# Reading the interface of a minibinder for a Vibrionales OmpR/PhoB-type domain

The target, an OmpR/PhoB-type domain-containing protein from Vibrionales: MNTDSYPVIEGERLEQNEVLEVSGKVIELNTKLIRNLENGYVVGTMPLAYRKIILFMNRHRGQLFSVRQLKSIGWEGERVTNSSVIVAISEIRSILGDGLILTITGEGYVFQP

The starting design, an 83-residue minibinder: SNAVSKKKALKDFLDEDPPEIVADMKSMGMPVERVEEILRREFNYAIESVDDPEIRKELREIYKEVKKLLAKEKAGAAAAAGQ

The site centres on a target helix running from Asn82 to Ser94, which displays the hydrophobic Ile86 and Val87 among polar and charged side chains. Nearby lie Val67, Asp98 and a stretch of strands and loop from Thr103 to Tyr109. The binder approaches with its second and third helices and neighbouring loops.

All structures and binding effects here are computed predictions, and none is an experimental measurement. Every mutation is in the binder, and each variant is compared with the parent sequence, meaning the best design so far.

## 1. Positions 25 and 50

Do glutamate in place of Met25 and alanine in place of Val50 leave predicted binding unchanged?

No, it drops sharply, and the variant has no reliable bound structure. In the parent, Met25 rests against the target's Ile86 and Val87, and Val50 against its Thr105. A charge on that hydrophobic patch is probably costly, though the smaller alanine may also contribute.

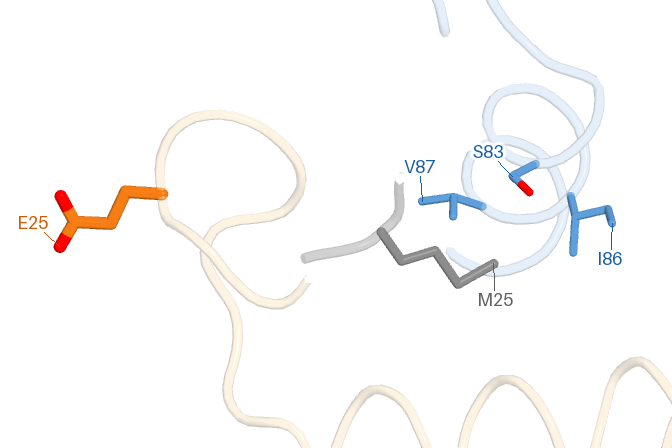
Glutamate in place of Met25, overlaid on the parent's pose by Ser83, Ile86 and Val87, with the old side chain gray, the new one orange and target residues blue. Dashes in these pictures mark polar contacts in a single prediction; the text counts only contacts that most of the models share.

## 2. Position 45

Is binding predicted to be tighter or looser with aspartate in place of Tyr45?

Much looser, with no dependable placement on the target. Tyr45 lies against the target's Arg93 and hydrogen-bonds to its Asp98. Aspartate lacks the ring and brings a negative charge toward Asp98, and either could explain the loss.

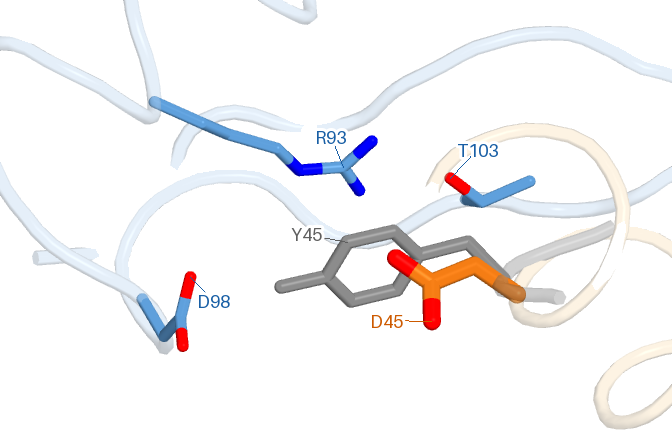
Aspartate in place of Tyr45, overlaid on the parent's pose by the target's Arg93, Asp98 and Thr103.

## 3. Positions 10 and 41

Evaluate glutamine in place of Leu10 with tyrosine in place of Arg41: better binder, worse binder, or equivalent?

A worse binder, by prediction. Leu10 only grazes the target's Thr105 and Gly106, while Arg41 hydrogen-bonds to its Ser94; neither replacement holds a contact. The binder shifts, gaining contacts around the target's Thr81 and Ser84, but binder residues Glu42 and Tyr45 lose their salt bridge and packing, respectively, with Arg93. Either mutation could be responsible.

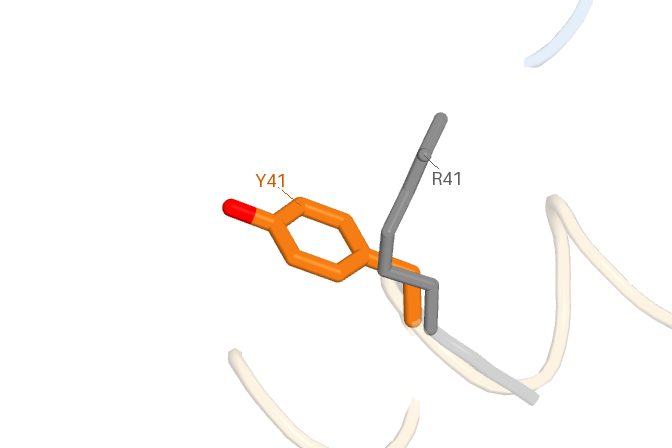
Tyrosine in place of Arg41, with the old binder overlaid on the new pose and no target residue close enough to draw.

## 4. Positions 6 and 21

Comment on whether arginine in place of Lys6 with glutamate in place of Ile21 favours or disfavours binding.

The pair favours predicted binding and becomes the parent sequence. Position 6 has no lasting target contact either way. Ile21 merely brushes the target's Ser83, whereas glutamate hydrogen-bonds to it, a plausible but unisolated source of the gain. The binder's Asp12 also trades a backbone hydrogen bond to the target's Asn82 for contacts with Val67 and Glu107, while its Met28 leaves Val87.

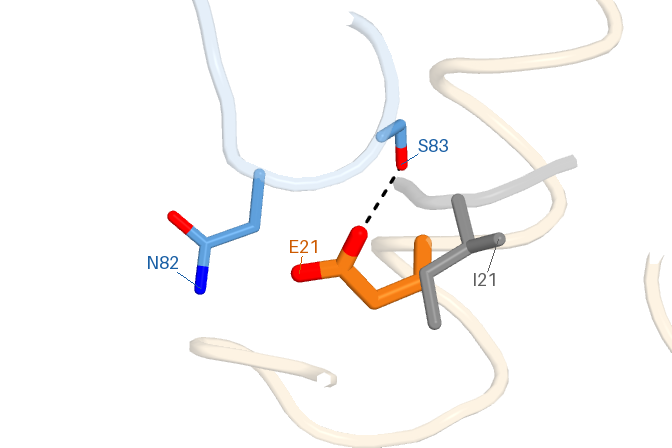
Glutamate in place of Ile21, with the target's Asn82 and Ser83.

## 5. Positions 13 and 46

Hypothetically, would serine in place of Phe13 and glutamine in place of Ala46 make this binder worse or better?

Worse, in the model. Phe13 covers the target's Ile86 and hydrogen-bonds through its backbone to Asn82, but serine only skims Gly106. Gln46 keeps the backbone hydrogen bond to the target's Thr105 and adds packing there. The binder's Asp12 loses its contacts. Removing the ring is a likely cost, although glutamine cannot be cleared.

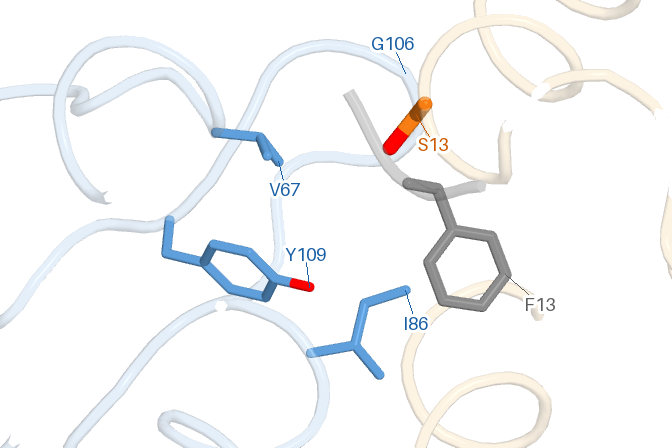
Serine in place of Phe13, with the target's Val67, Ile86, Gly106 and Tyr109.

## 6. Positions 55 and 64

Do leucine in place of Ile55 and arginine in place of Lys64 leave predicted binding unchanged?

No, it goes down. Both sit in the fourth helix, without persistent target contact before or after. The binder's Asp12 nevertheless lets go of the target's Val67 and Glu107, while its Phe13 meets Gly108 and Tyr109. Any effect appears indirect.

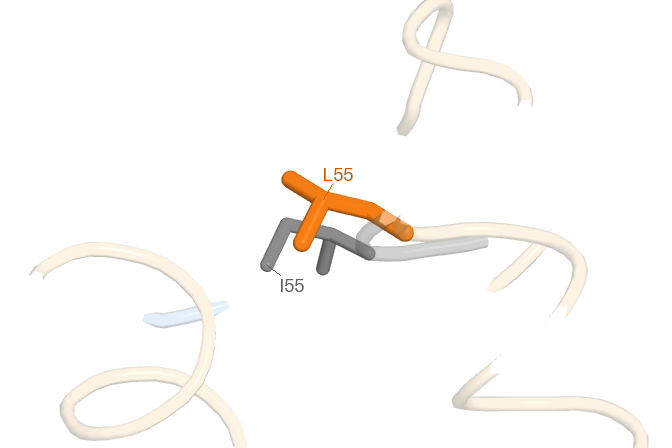
Leucine in place of Ile55, with no target residue close enough to draw.

## 7. Positions 14 and 55

Tighter or looser predicted binding with valine in place of Leu14 and leucine in place of Ile55?

Far looser. The loop residue Leu14 touches the target's Ile86, and the shorter valine apparently cannot reach it. Position 55 stays off the interface, and the binder's Asp12 again disengages. This pair alone cannot apportion the loss.

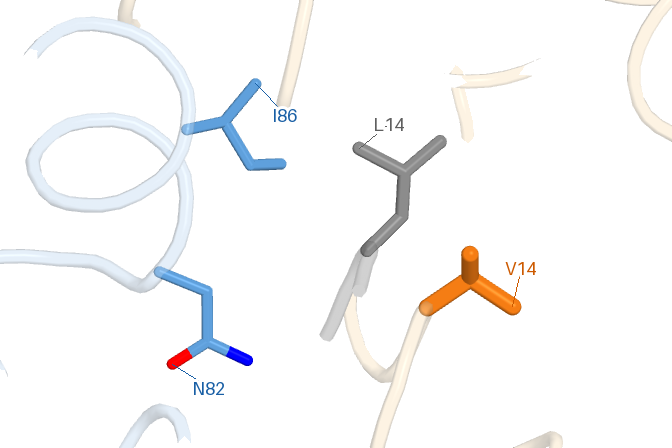
Valine in place of Leu14, with the target's Asn82 and Ile86.

## 8. Position 10

Evaluate phenylalanine in place of Leu10: better binder, worse binder, or equivalent?

A much worse binder, as modelled. Leu10, in the first helix, has no stable target contact in this parent, while phenylalanine reaches the target's Thr105. The binder's Phe13 gains contacts too, but its Asp12 loses Val67 and Glu107. The bulkier ring may displace the adjoining loop, so added contact need not mean a better fit.

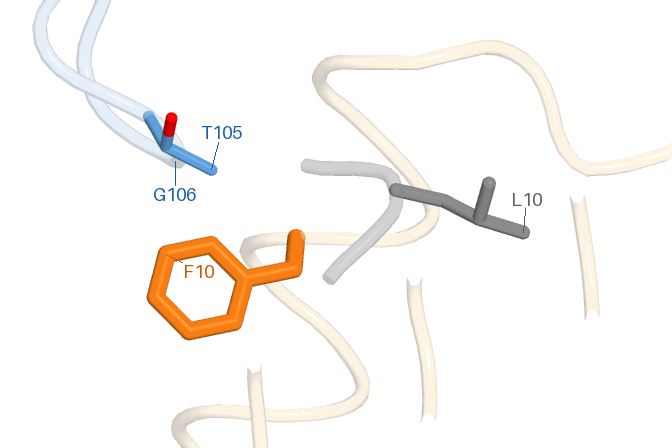
Phenylalanine in place of Leu10, with the target's Thr105 and Gly106.

## 9. Position 14

Comment on whether valine in place of Leu14, by itself, favours or disfavours binding.

It strongly disfavours predicted binding. Contact with the target's Ile86 disappears again, as do the contacts of the binder's Asp12, and new packing by Phe13 does not compensate. This mutation is therefore enough to account for variant 7, suggesting that leucine's length or shape matters here.

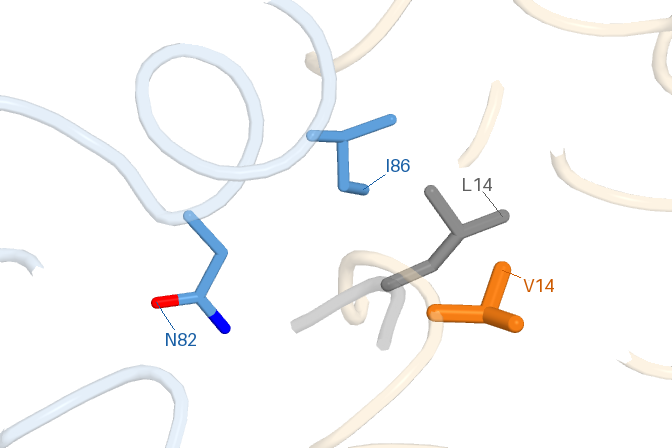
Valine in place of Leu14 as a single mutation, with the target's Asn82 and Ile86.

## 10. Positions 38 and 42

Hypothetically, would arginine in place of Ile38 and aspartate in place of Glu42 make this binder worse or better?

Far worse in the prediction, which finds no convincing complex. Both third-helix residues lie against the target's Ser90, and Glu42 also touches Ile86 and forms a salt bridge with Arg93. Aspartate may be too short for that bridge, and arginine may crowd the neighbouring surface.

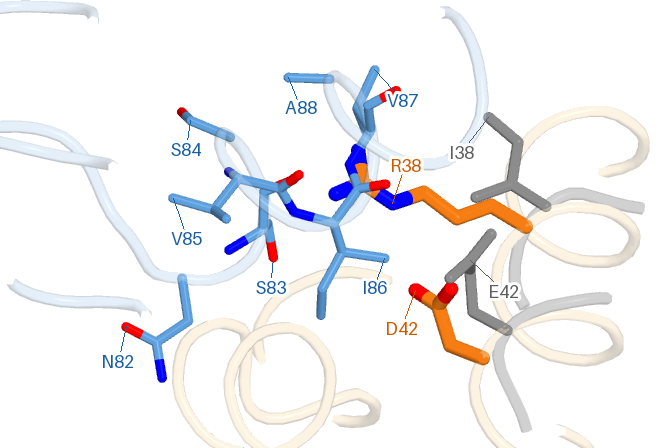
Aspartate in place of Glu42 and arginine in place of Ile38, overlaid on the parent's pose by target residues Asn82 to Ala88.

## 11. Positions 11 and 21

Do leucine in place of Lys11 and aspartate in place of Glu21 leave predicted binding unchanged?

No, it falls. Asp21 preserves the hydrogen bond to the target's Ser83, and Leu11 gives up only a faint touch on Gly106. The binder's Asp12 loses its contacts once more, but the local changes do little to explain the result.

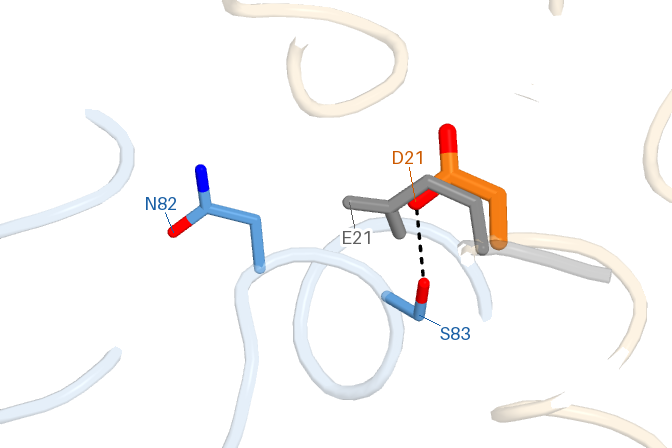
Aspartate in place of Glu21, with the target's Asn82 and Ser83.

## 12. Positions 45 and 51

Should binding be tighter or looser with histidine in place of Tyr45 and glutamate in place of Asp51?

Tighter, by prediction, and this variant becomes the parent sequence. Like tyrosine, histidine lies against the target's Arg93 and Asp98 and hydrogen-bonds to the latter. Position 51 stays off the interface. The binder's Ile38 gains packing on Val87, and its Arg41 exchanges the Ser94 hydrogen bond for packing on Ser90 and Arg93. A smaller ring may let the helix settle closer, though Glu51 could contribute.

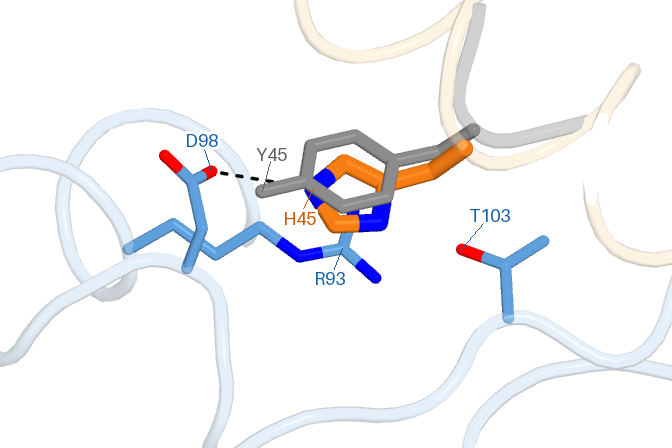
Histidine in place of Tyr45, with the target's Arg93, Asp98 and Thr103.

## 13. Positions 13 and 41

Evaluate serine in place of Phe13 with lysine in place of Arg41: better binder, worse binder, or equivalent?

A far worse binder in the model, with no trustworthy pose. Serine removes the ring covering the target's Ile86. Arg41 now spans the target's Ser90, Arg93 and Ser94, hydrogen-bonding to Ser90 and forming a salt bridge with Asp98. Lysine keeps the charge but may not reproduce that network without the broad guanidinium group.

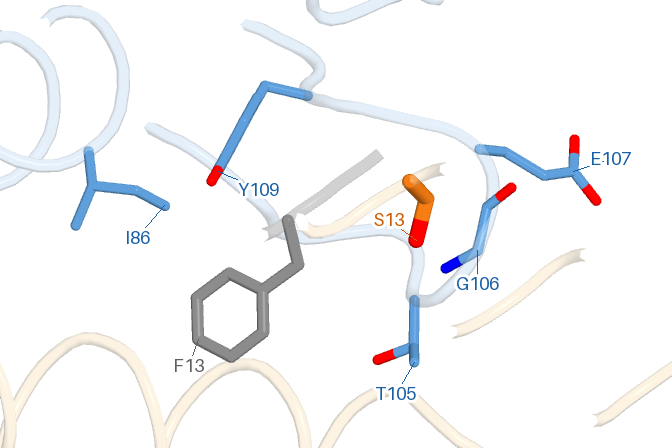
Serine in place of Phe13, overlaid on the parent's pose by the target's Ile86, Thr105, Gly106, Glu107 and Tyr109.

## 14. Positions 46 and 55

Comment on whether glutamine in place of Ala46 with leucine in place of Ile55 favours or disfavours binding.

The pair disfavours predicted binding. Gln46 retains the backbone hydrogen bond to the target's Thr105 and adds packing on Thr103 and Thr105, while position 55 remains uninvolved. However, the binder's Lys11 loses a hydrogen bond to the target's Gly106, and its Asp12 leaves Val67. Both mutations have appeared in other weaker variants, so neither can be singled out.

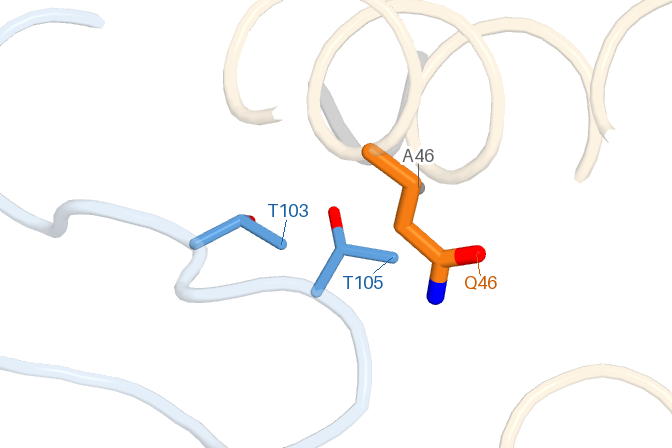
Glutamine in place of Ala46, with the target's Thr103 and Thr105.

## 15. Position 69

Hypothetically, would valine in place of Leu69 make this binder worse or better?

Better, as computed, and it becomes the parent sequence. Neither residue at this fourth-helix position maintains contact with the target, so the interface offers no explanation. An effect on the binder's own packing is possible.

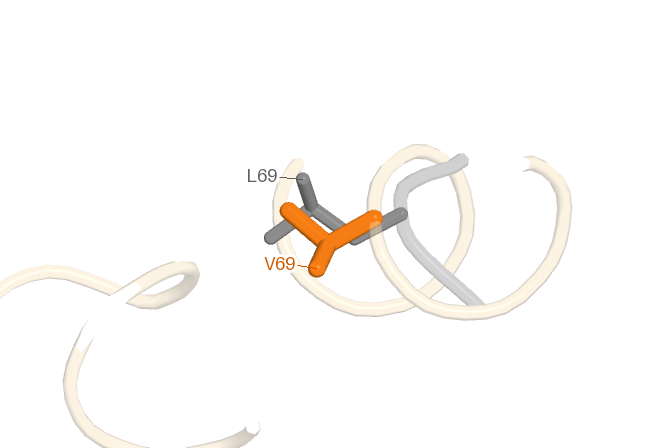
Valine in place of Leu69, with no target residue close enough to draw.

## 16. Positions 9 and 46

Do isoleucine in place of Ala9 and glycine in place of Ala46 leave predicted binding unchanged?

No, it falls steeply, and the binder cannot be placed with confidence. Ala9 has no regular target contact, while Ala46 hydrogen-bonds through its backbone to the target's Thr105. Glycine could loosen the helix presenting that bond, or isoleucine could crowd the fold.

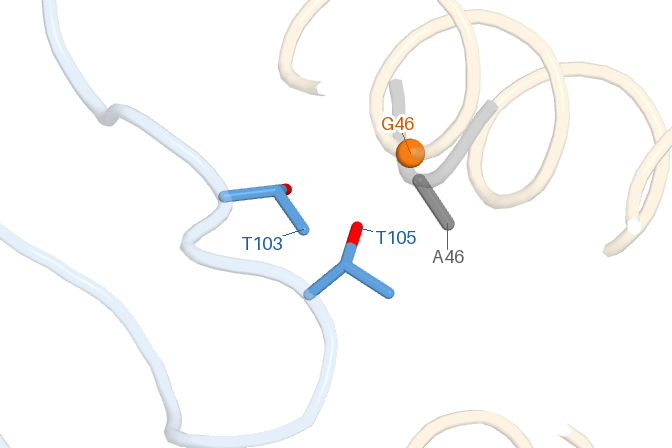
Glycine in place of Ala46, with the target's Thr103 and Thr105.

## 17. Positions 12 and 42

Tighter or looser predicted binding with histidine in place of Asp12 and glutamine in place of Glu42?

Much looser, and the bound arrangement becomes uncertain. Asp12 hydrogen-bonds to the backbone of the target's Val67 and touches Val67 and Glu107. Glu42 lies across the target's Ile86, Ser90 and Arg93, pairing with the arginine's charge. Both mutations remove a carboxylate, and either might matter.

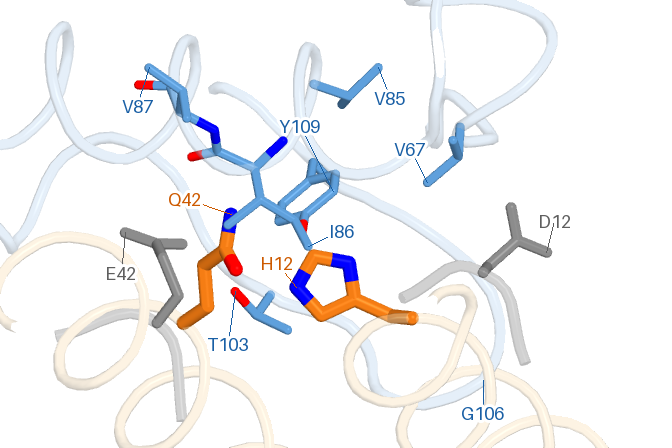
Histidine in place of Asp12 and glutamine in place of Glu42, overlaid on the parent's pose by target residues including Val67, Ile86, Gly106 and Tyr109.

## 18. Position 42

Evaluate glutamine in place of Glu42 alone: better binder, worse binder, or equivalent?

A much worse binder by prediction, again without a credible pose. Glutamine is almost glutamate's size but cannot form a salt bridge with the target's Arg93, so charge appears crucial. This mutation suffices to explain variant 17, leaving the effect of His12 unknown.

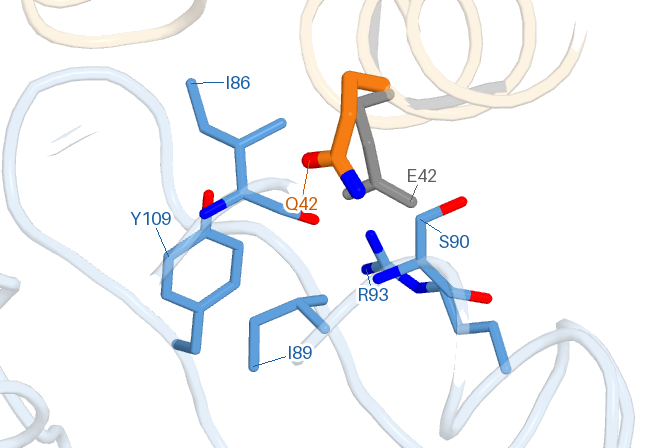
Glutamine in place of Glu42, overlaid on the parent's pose by the target's Ile86, Ile89, Ser90, Arg93 and Tyr109.

## The best design

Variant 15 is the best overall, carrying Arg6, Glu21, His45, Glu51 and Val69. It is predicted to bind far better than the starting design, with a confidently modelled interface.

Its sequence: SNAVSRKKALKDFLDEDPPEEVADMKSMGMPVERVEEILRREFNHAIESVEDPEIRKELREIYKEVKKVLAKEKAGAAAAAGQ

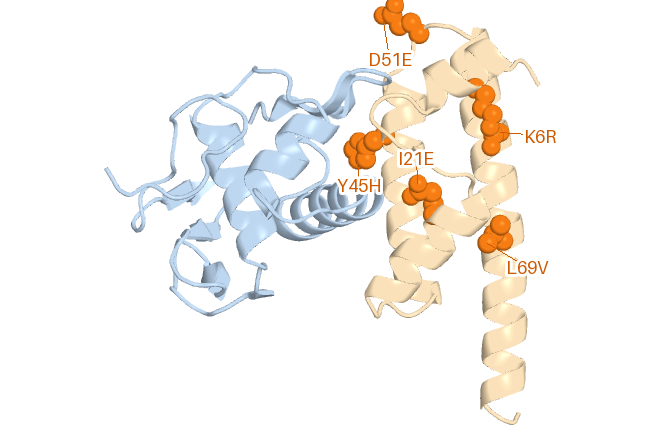
The final complex, with the target pale blue, the binder pale orange and side chains that differ from the start as orange spheres.

## What this target wants from a binder

The predictions favour a third helix that complements the target's Arg93 and Asp98. That means glutamate at binder position 42 and a hydrogen-bonding ring, histidine or tyrosine, at 45. Arginine at 41 also looks useful, although it was only changed in pairs.

They also favour hydrophobic cover for the target's Ile86 and Val87, supplied by the binder's Phe13, Leu14, Met25, Met30 and Ile38, with the clearest evidence for Leu14. Polar contacts surround this patch: binder Glu21 and Asp24 meet Ser83, Arg34 pairs with Glu91, and Ala46 and Ser49 bond to Thr105. The binder's Asp12 holds the target's Val67 in every improved design and loses it in many weaker ones, though that need not be causal.

The single mutations the predictions most clearly discourage are glutamine at 42, aspartate at 45, valine at 14 and phenylalanine at 10. Paired mutations also caution against a charge at 25, serine at 13 and replacing Ala46. Even conservative changes away from the interface can move predicted binding in either direction.